Mutating a nanobody against a Bacillaceae hydrolase

The target is an alpha/beta fold hydrolase from Bacillaceae, possibly one domain of it: MIEKGKYADVQGIQTHYHEEGKGEPLLLIHGSGPGVSAWANWRLVFPILSRHYHLYAPDVVGFGYTERPENIQYSVDLWVEHMIAFIETMNLRNVSIIGNSMGGALALHVANRRPDLVKKSF

The starting nanobody, numbered sequentially like the target: QVQLQESGGGLVQAGGSLRLSCAASGGDFKYLNVAWFRQAPGKAREFAAGIYGLSGKTDYEDSVKGRFTISRDNAKNTMYLQMNSLKPEDTAVYYCAAARLTRSIRTWEEDAFRYWGKGTQVTVSS

Backbone model:
């Protein structure tokens, strides 16, 4: 069962994401695999973490309910750029990032490319 | 830094066609949002056509839809504007622009673009 989230237009990619809570921003980046999505990865921790943080959990392009643009070439570079664009679209500053598996690699790449946007990555 | 150089402008009869090119150096077009703007005499510079870097989707100002086609060739680090069925009102200086958009849901606002070419004149005679 998948809880319905929100959508944002992230540089032409209709991006599905879950948002909840108050406080410092925390970005949750899901891992890879068949049927993986932000909700599939984070649903059990979402109600806990949202009591302390303002959570954002997007579906990375190619996953979940985020649109799959035609003729797109998926790559680590594309996924990193999608997450950076998401951070900018949501106007996040000093965001902390937690990633699962592939999402952890993406979090480190985001922090490396745009340290100006990231407070911490795990 | 990304530097942009337009070419392909000139004088053309109404109903004719012209293809503009924009070559980038000092960086890649890949994942940059790229656009053509134009400035008619005595008017503000306005958006004509654009490509989102992430999605590859294109967008067009209403008056050029169906007549203009924007494209890019990432291997050549070059963007193109194919202009067909040209009209005298298409007369303008055409500018190539590029940026990583920092705040935008579907915006092609001029001030979102960091890098600009010098422009190329397109004149459409009746």

All structures and binding effects here are computed rather than measured, and may be mistaken.

1. L101Y, in the nanobody's CDR3, made predicted binding stronger than that of the starting design. Leu101 had only grazed the target's Gln11 and Glu88. Tyrosine lay against Glu81, Ile84, Ala85 and Glu88 of a target helix and hydrogen-bonded to Glu81, so a broad ring with a polar tip seems to suit this partly greasy, partly acidic surface. The binder's Arg103 and Ile105 also gained contacts with the target's Asn91 and Gln11, respectively. This design became the template, the best so far and the basis for further mutations.

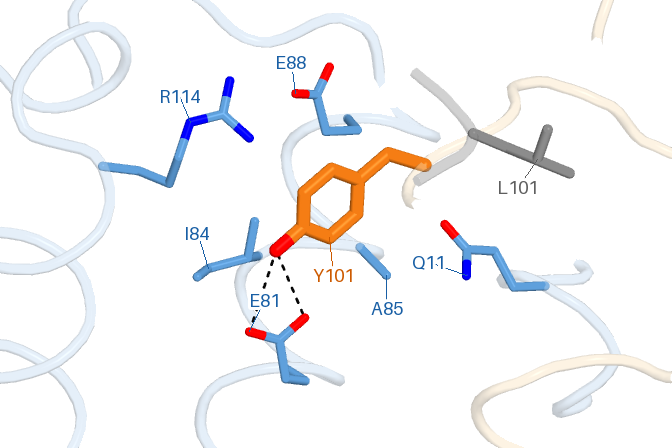
L101Y beside the target's Glu81, Ile84, Ala85 and Glu88, with the old side chain gray, the new one orange and target residues blue. Throughout, dashed lines are the polar contacts of just the one model drawn; the description keeps to bonds found in a majority of the models.

2. With Y31V+I105S, the modelled interaction got weaker. In CDR1, Tyr31 had covered the target's Asp77, Leu78 and Glu81 and hydrogen-bonded to the Leu78 backbone, while Ile105 in CDR3 had rested on Gln11. Neither smaller replacement held a steady contact, and the binder's Tyr101 lost touch with Glu88. Lost packing is a likely cause, though the two mutations' shares cannot be separated.

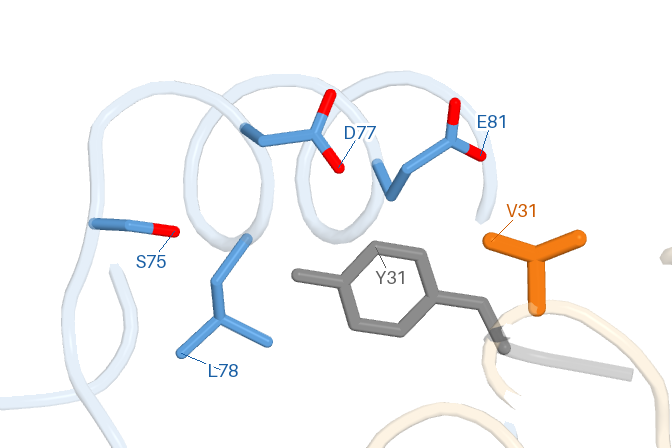
Y31V near the target's Asp77, Leu78 and Glu81.

3. Y31F scored about level with the template in the model and was not kept. Phenylalanine covered the same target residues, Asp77, Leu78 and Glu81, without the backbone hydrogen bond. Elsewhere, the binder's Leu54 gained contact with His82, and its Arg100 lost a salt bridge to Glu81. The ring at position 31 appears to matter more than its hydroxyl.

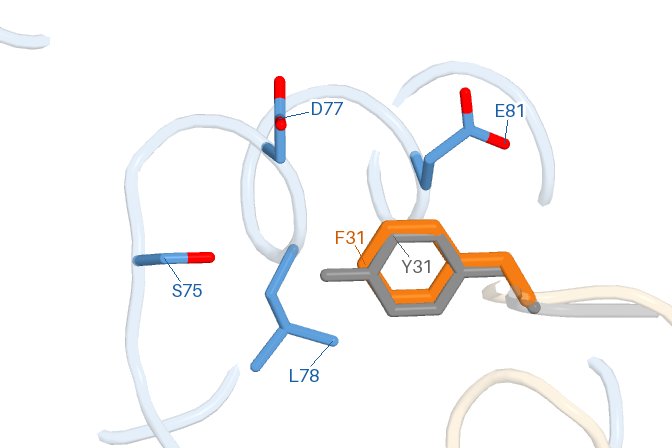
Y31F with the target's Asp77, Leu78 and Glu81.

4. L54T, in CDR2, left the nanobody far less likely to bind, by the model. Leu54 had nestled against Ile13 on a target strand and Glu81 on the helix. Threonine only brushed these and the nearby Gln11, Ile72 and Leu78. Shorter and more polar, it probably could not fill the space between strand and helix.

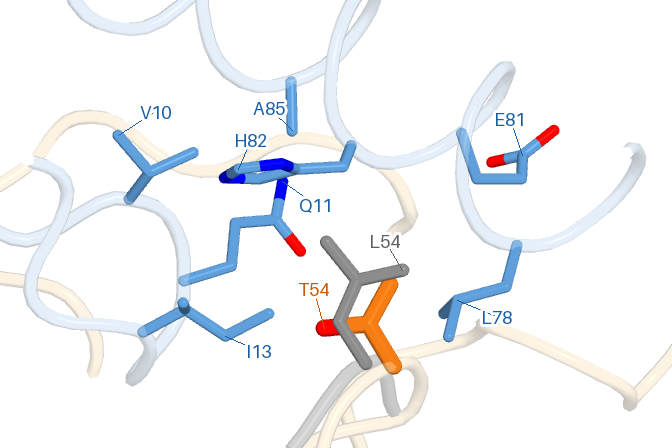
L54T among the target's Gln11, Ile13, Leu78, Glu81 and His82.

5. The predicted effect of R100Y, in CDR3, was negative. Arg100 had formed a salt bridge with the target's Glu81 and a hydrogen bond from its own backbone to Gln11. Tyrosine kept neither and made only glancing contact with Gln11. An uncharged ring seems a poor substitute for a long, positive side chain beside this glutamate.

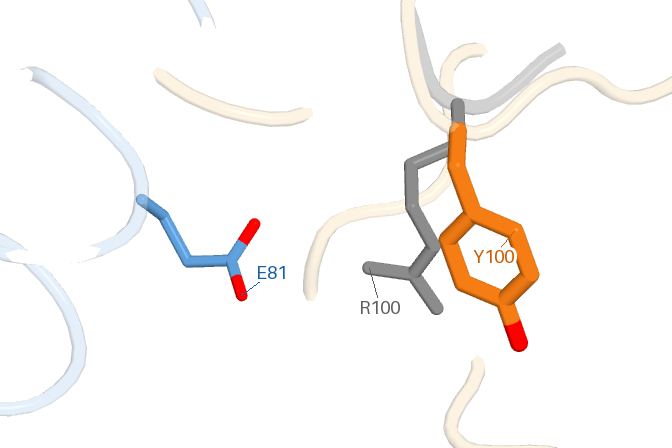
R100Y near the target's Glu81.

6. R100E also scored below the template in the model. Glutamate had no lasting contact with the target, so both the Glu81 salt bridge and the Gln11 hydrogen bond were gone. Repulsion from Glu81 may have contributed, but neutral tyrosine fell short too, making the loss of arginine the simpler explanation.

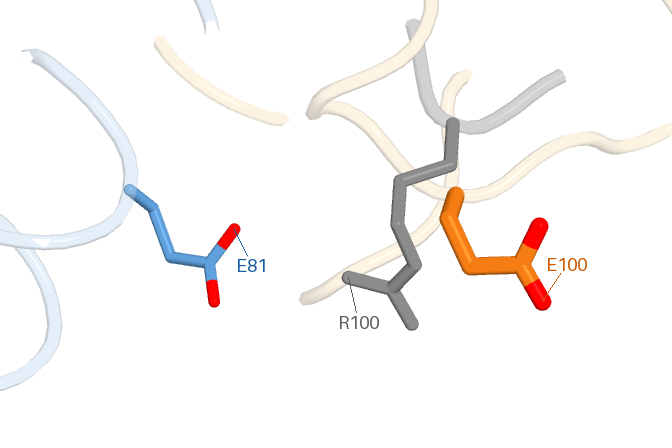
R100E near the target's Glu81.

7. S55N, in CDR2, weakened predicted binding. Ser55 had sat against the target's loop residues Gly12 and Pro69. Asparagine stayed against Gly12, hydrogen-bonded to its backbone and reached Ile13, but left Pro69. The contacts do not clearly explain the result, and they show that a new hydrogen bond need not be a net gain.

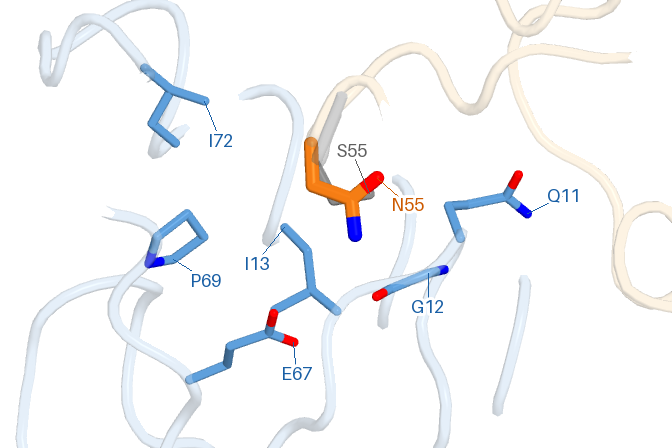
S55N beside the target's Gly12, Ile13 and Pro69.

8. A99V+E109R, both in CDR3, made the modelled interaction stronger and gave a new template. Neither position touched the target steadily before or after, and the only contact change was that the binder's Tyr101 left Ala85. The contacts therefore offer no explanation. Valine might support the loop's shape, or the added positive charge might suit an acidic target surface, but neither mutation was tried alone.

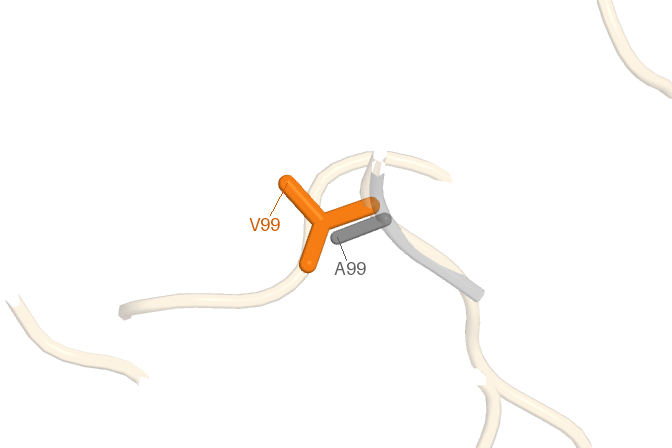
A99V, with no target residue close enough to be drawn.

9. Y101N+I105Y scored below the new template in the model. Tyr101 had hydrogen-bonded to the target's Glu81 and lain across Glu81, Ile84, Glu88 and Arg114. Asparagine traded all of this for contact with Ala85 and Gln11, including a hydrogen bond to the latter. Tyr105 lost isoleucine's hold on Gln11. Small gains, the binder's Leu54 touching Gln11 and its Lys57 touching Gly12, evidently did not compensate. Either mutation could be responsible.

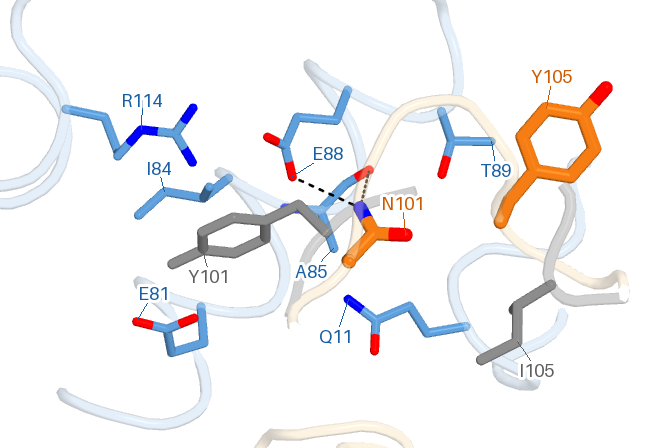
Y101N+I105Y with the target's Gln11, Glu81, Ile84, Ala85, Glu88 and Arg114.

10. For S55P+Y101S, predicted binding was much weaker. The model could not place this nanobody on the target with confidence, so its contacts are unknown. The mutations replaced Ser55, which had touched the target's Pro69, and removed the Tyr101 ring from the target helix. Proline may also have strained CDR2, but the cause cannot be assigned to one change.

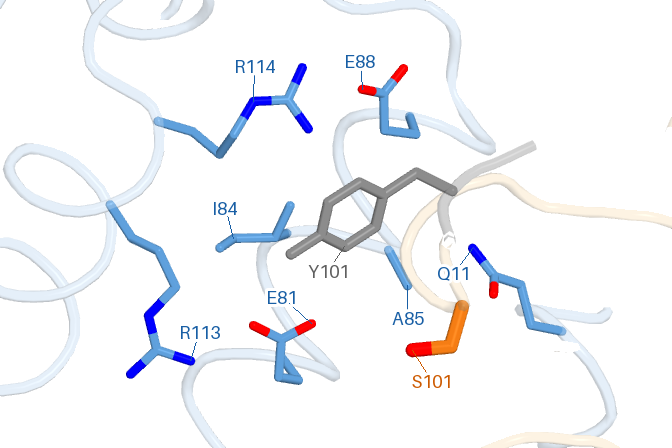
Y101S, laid onto the earlier design's pose, near the target's Glu81, Ile84, Glu88 and Arg114.

11. Y31F, now on the template carrying A99V+E109R, left predicted binding essentially unchanged and was not adopted. Both rings rested on the target's Asp77, Leu78 and Glu81. This supported the view that the hydroxyl is dispensable here.

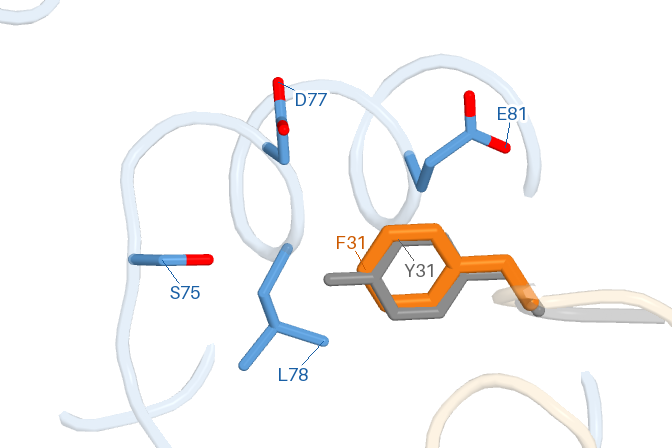
Y31F alongside the target's Asp77, Leu78 and Glu81.

12. Y31R+K57Y had a strongly negative predicted effect. The pose shifted, and Arg31 left the target's Asp77 and Leu78. It formed a salt bridge with Glu81, touched Ile84 and made a backbone hydrogen bond to Gln11, but came close to the like-charged Arg114. In CDR2, Lys57 had made a salt bridge with Glu67 and a hydrogen bond to the Gly12 backbone. Tyr57 instead hydrogen-bonded to Glu67 and leaned on it and Pro69. The binder's Leu54 gained Gln11 and His82, but Ser55 lost Pro69, and Tyr101 lost Ile84 and Arg114. Together, the mutations apparently disrupted more than their new contacts repaid.

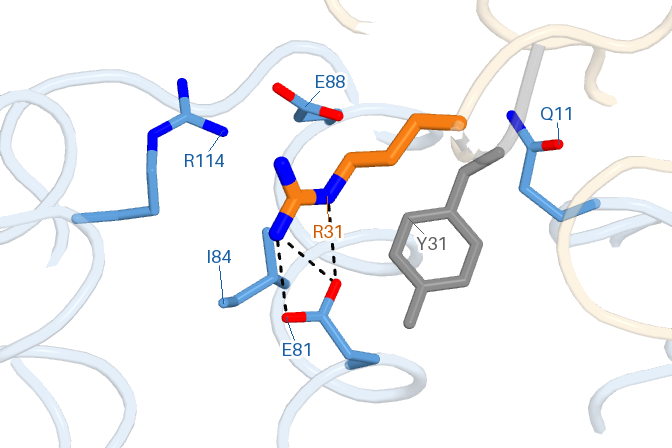
Y31R, with the old binder laid onto the new pose, near the target's Gln11, Glu81, Ile84 and Arg114.

13. With K57R+Y101R, the nanobody was far less likely to bind, by the model. Arg57 preserved lysine's bonds to the target's Gly12 and Glu67 and added packing against Gly12. Arg101 gave up tyrosine's spread along the helix and its Glu81 hydrogen bond for a salt bridge with Glu88, which put it near the target's positive Arg114. The binder's Ile105 lost Gln11, while Leu54 gained it. The contacts cast more suspicion on Y101R, although no design isolated it.

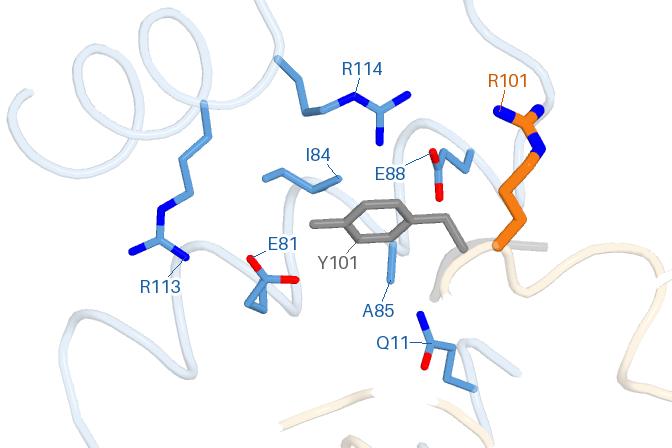
Y101R near the target's Glu81, Ile84, Glu88 and Arg114.

14. Y31F+T102S scored above the template in the model and replaced it. Phe31 kept the ring contacts with the target's Asp77, Leu78 and Glu81. In CDR3, Thr102 had only skimmed Gln11 and Thr89, whereas Ser102 hydrogen-bonded to Gln11 through its backbone. The binder's Arg100 regained its own backbone bond to Gln11, while Asn33 lost its hydrogen bond there. Since Y31F alone had been neutral on the same template, T102S probably supplied the gain. Dropping threonine's methyl group may have let the loop settle around Gln11.

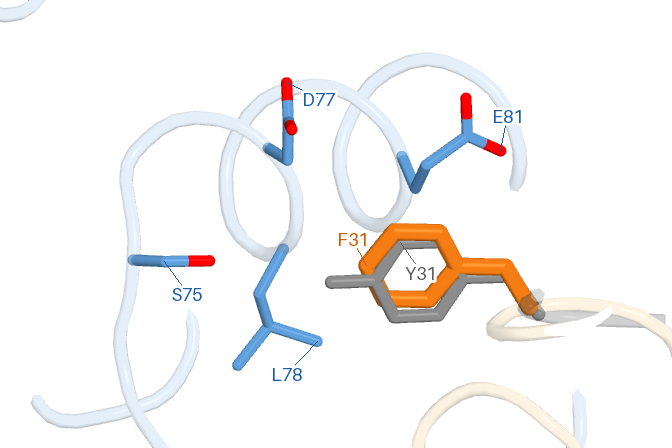
Y31F against the target's Asp77, Leu78 and Glu81.

15. The modelled interaction got much weaker with R100W+I105S. Arg100 had bonded to the target's Glu81 and Gln11, despite lying near the like-charged Arg113, and Ile105 had touched Gln11. Neither replacement kept a steady contact, and the binder's Arg103 lost Asn91. New contacts with Gln11 from the binder's Asn33, Leu54 and Ser55 did not rescue the design. The result fits the earlier losses at position 100, though I105S may have contributed.

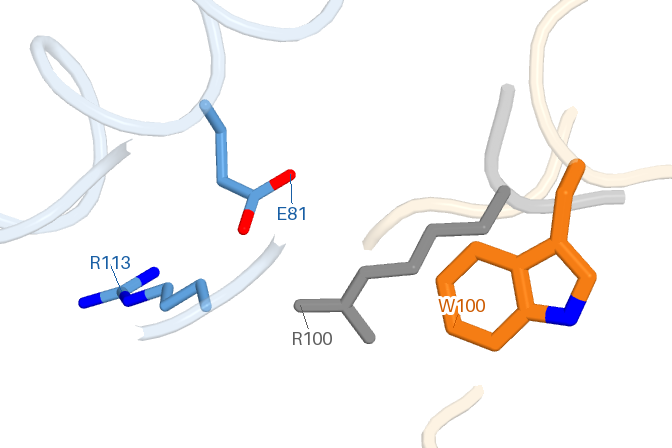
R100W near the target's Glu81 and Arg113.

16. F31Y+R100W scored far below the template in the model. Tyr31 kept the ring contacts and restored the hydrogen bond to the target's Leu78 backbone. Trp100 lost the Glu81 salt bridge and the Gln11 hydrogen bond, only grazing Gln11, and the binder's Ser55 left Pro69. Because tyrosine and phenylalanine had been interchangeable at position 31, R100W was the probable cause.

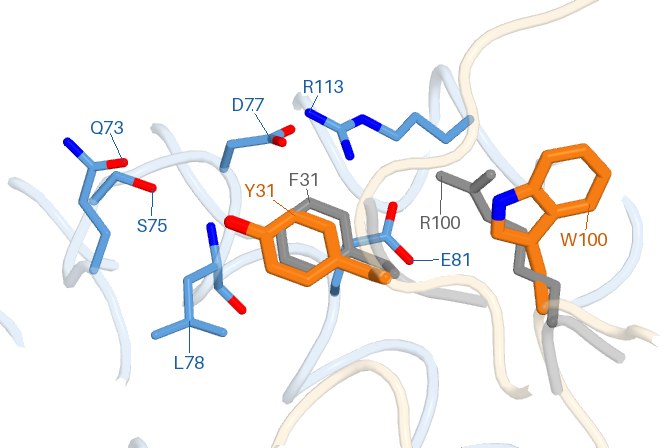
F31Y+R100W with the target's Asp77, Leu78, Glu81 and Arg113.

The best design overall was design 14, carrying Y31F+A99V+L101Y+T102S+E109R. Its predicted binding was far stronger than that of the starting nanobody, and its interface was modelled with confidence.

Its sequence: QVQLQESGGGLVQAGGSLRLSCAASGGDFKFLNVAWFRQAPGKAREFAAGIYGLSGKTDYEDSVKGRFTISRDNAKNTMYLQMNSLKPEDTAVYYCAAVRYSRSIRTWREDAFRYWGKGTQVTVSS

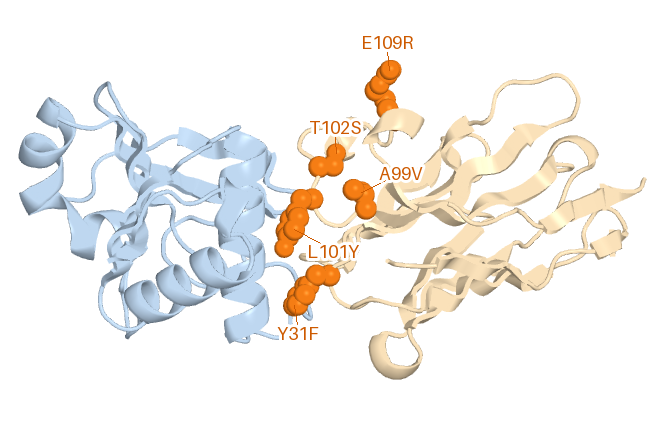
The whole final complex, with the target pale blue, the binder pale orange and the side chains that differ from the start as orange spheres.

For this target, the predictions favor a binder that grips both the helix around Glu81 and the loop at Gln11 and Gly12. Three binder positions surround Glu81 with a ring, an aliphatic chain and a charge: phenylalanine or tyrosine at 31, leucine at 54 and arginine at 100. Tyrosine at 101 adds a hydrogen bond to Glu81 and covers Ile84 and Glu88. Serine at 102 is favored, apparently because it lets the CDR3 backbone bond to Gln11. The preferred design also has serine at 55 against the target's Pro69, lysine at 57 paired with Glu67, and isoleucine at 105 against Gln11, though the evidence for the last two comes only from paired mutations. Val99 and Arg109 were favored together, without direct contacts.

The predictions argue against a short polar residue at binder position 54, asparagine at 55, and aromatic or acidic replacements for Arg100. Paired mutations also caution against giving up the rings at 31 and 101, including for arginines that end up near the target's Arg114. In these models, a new hydrogen bond or salt bridge did not make up for lost packing.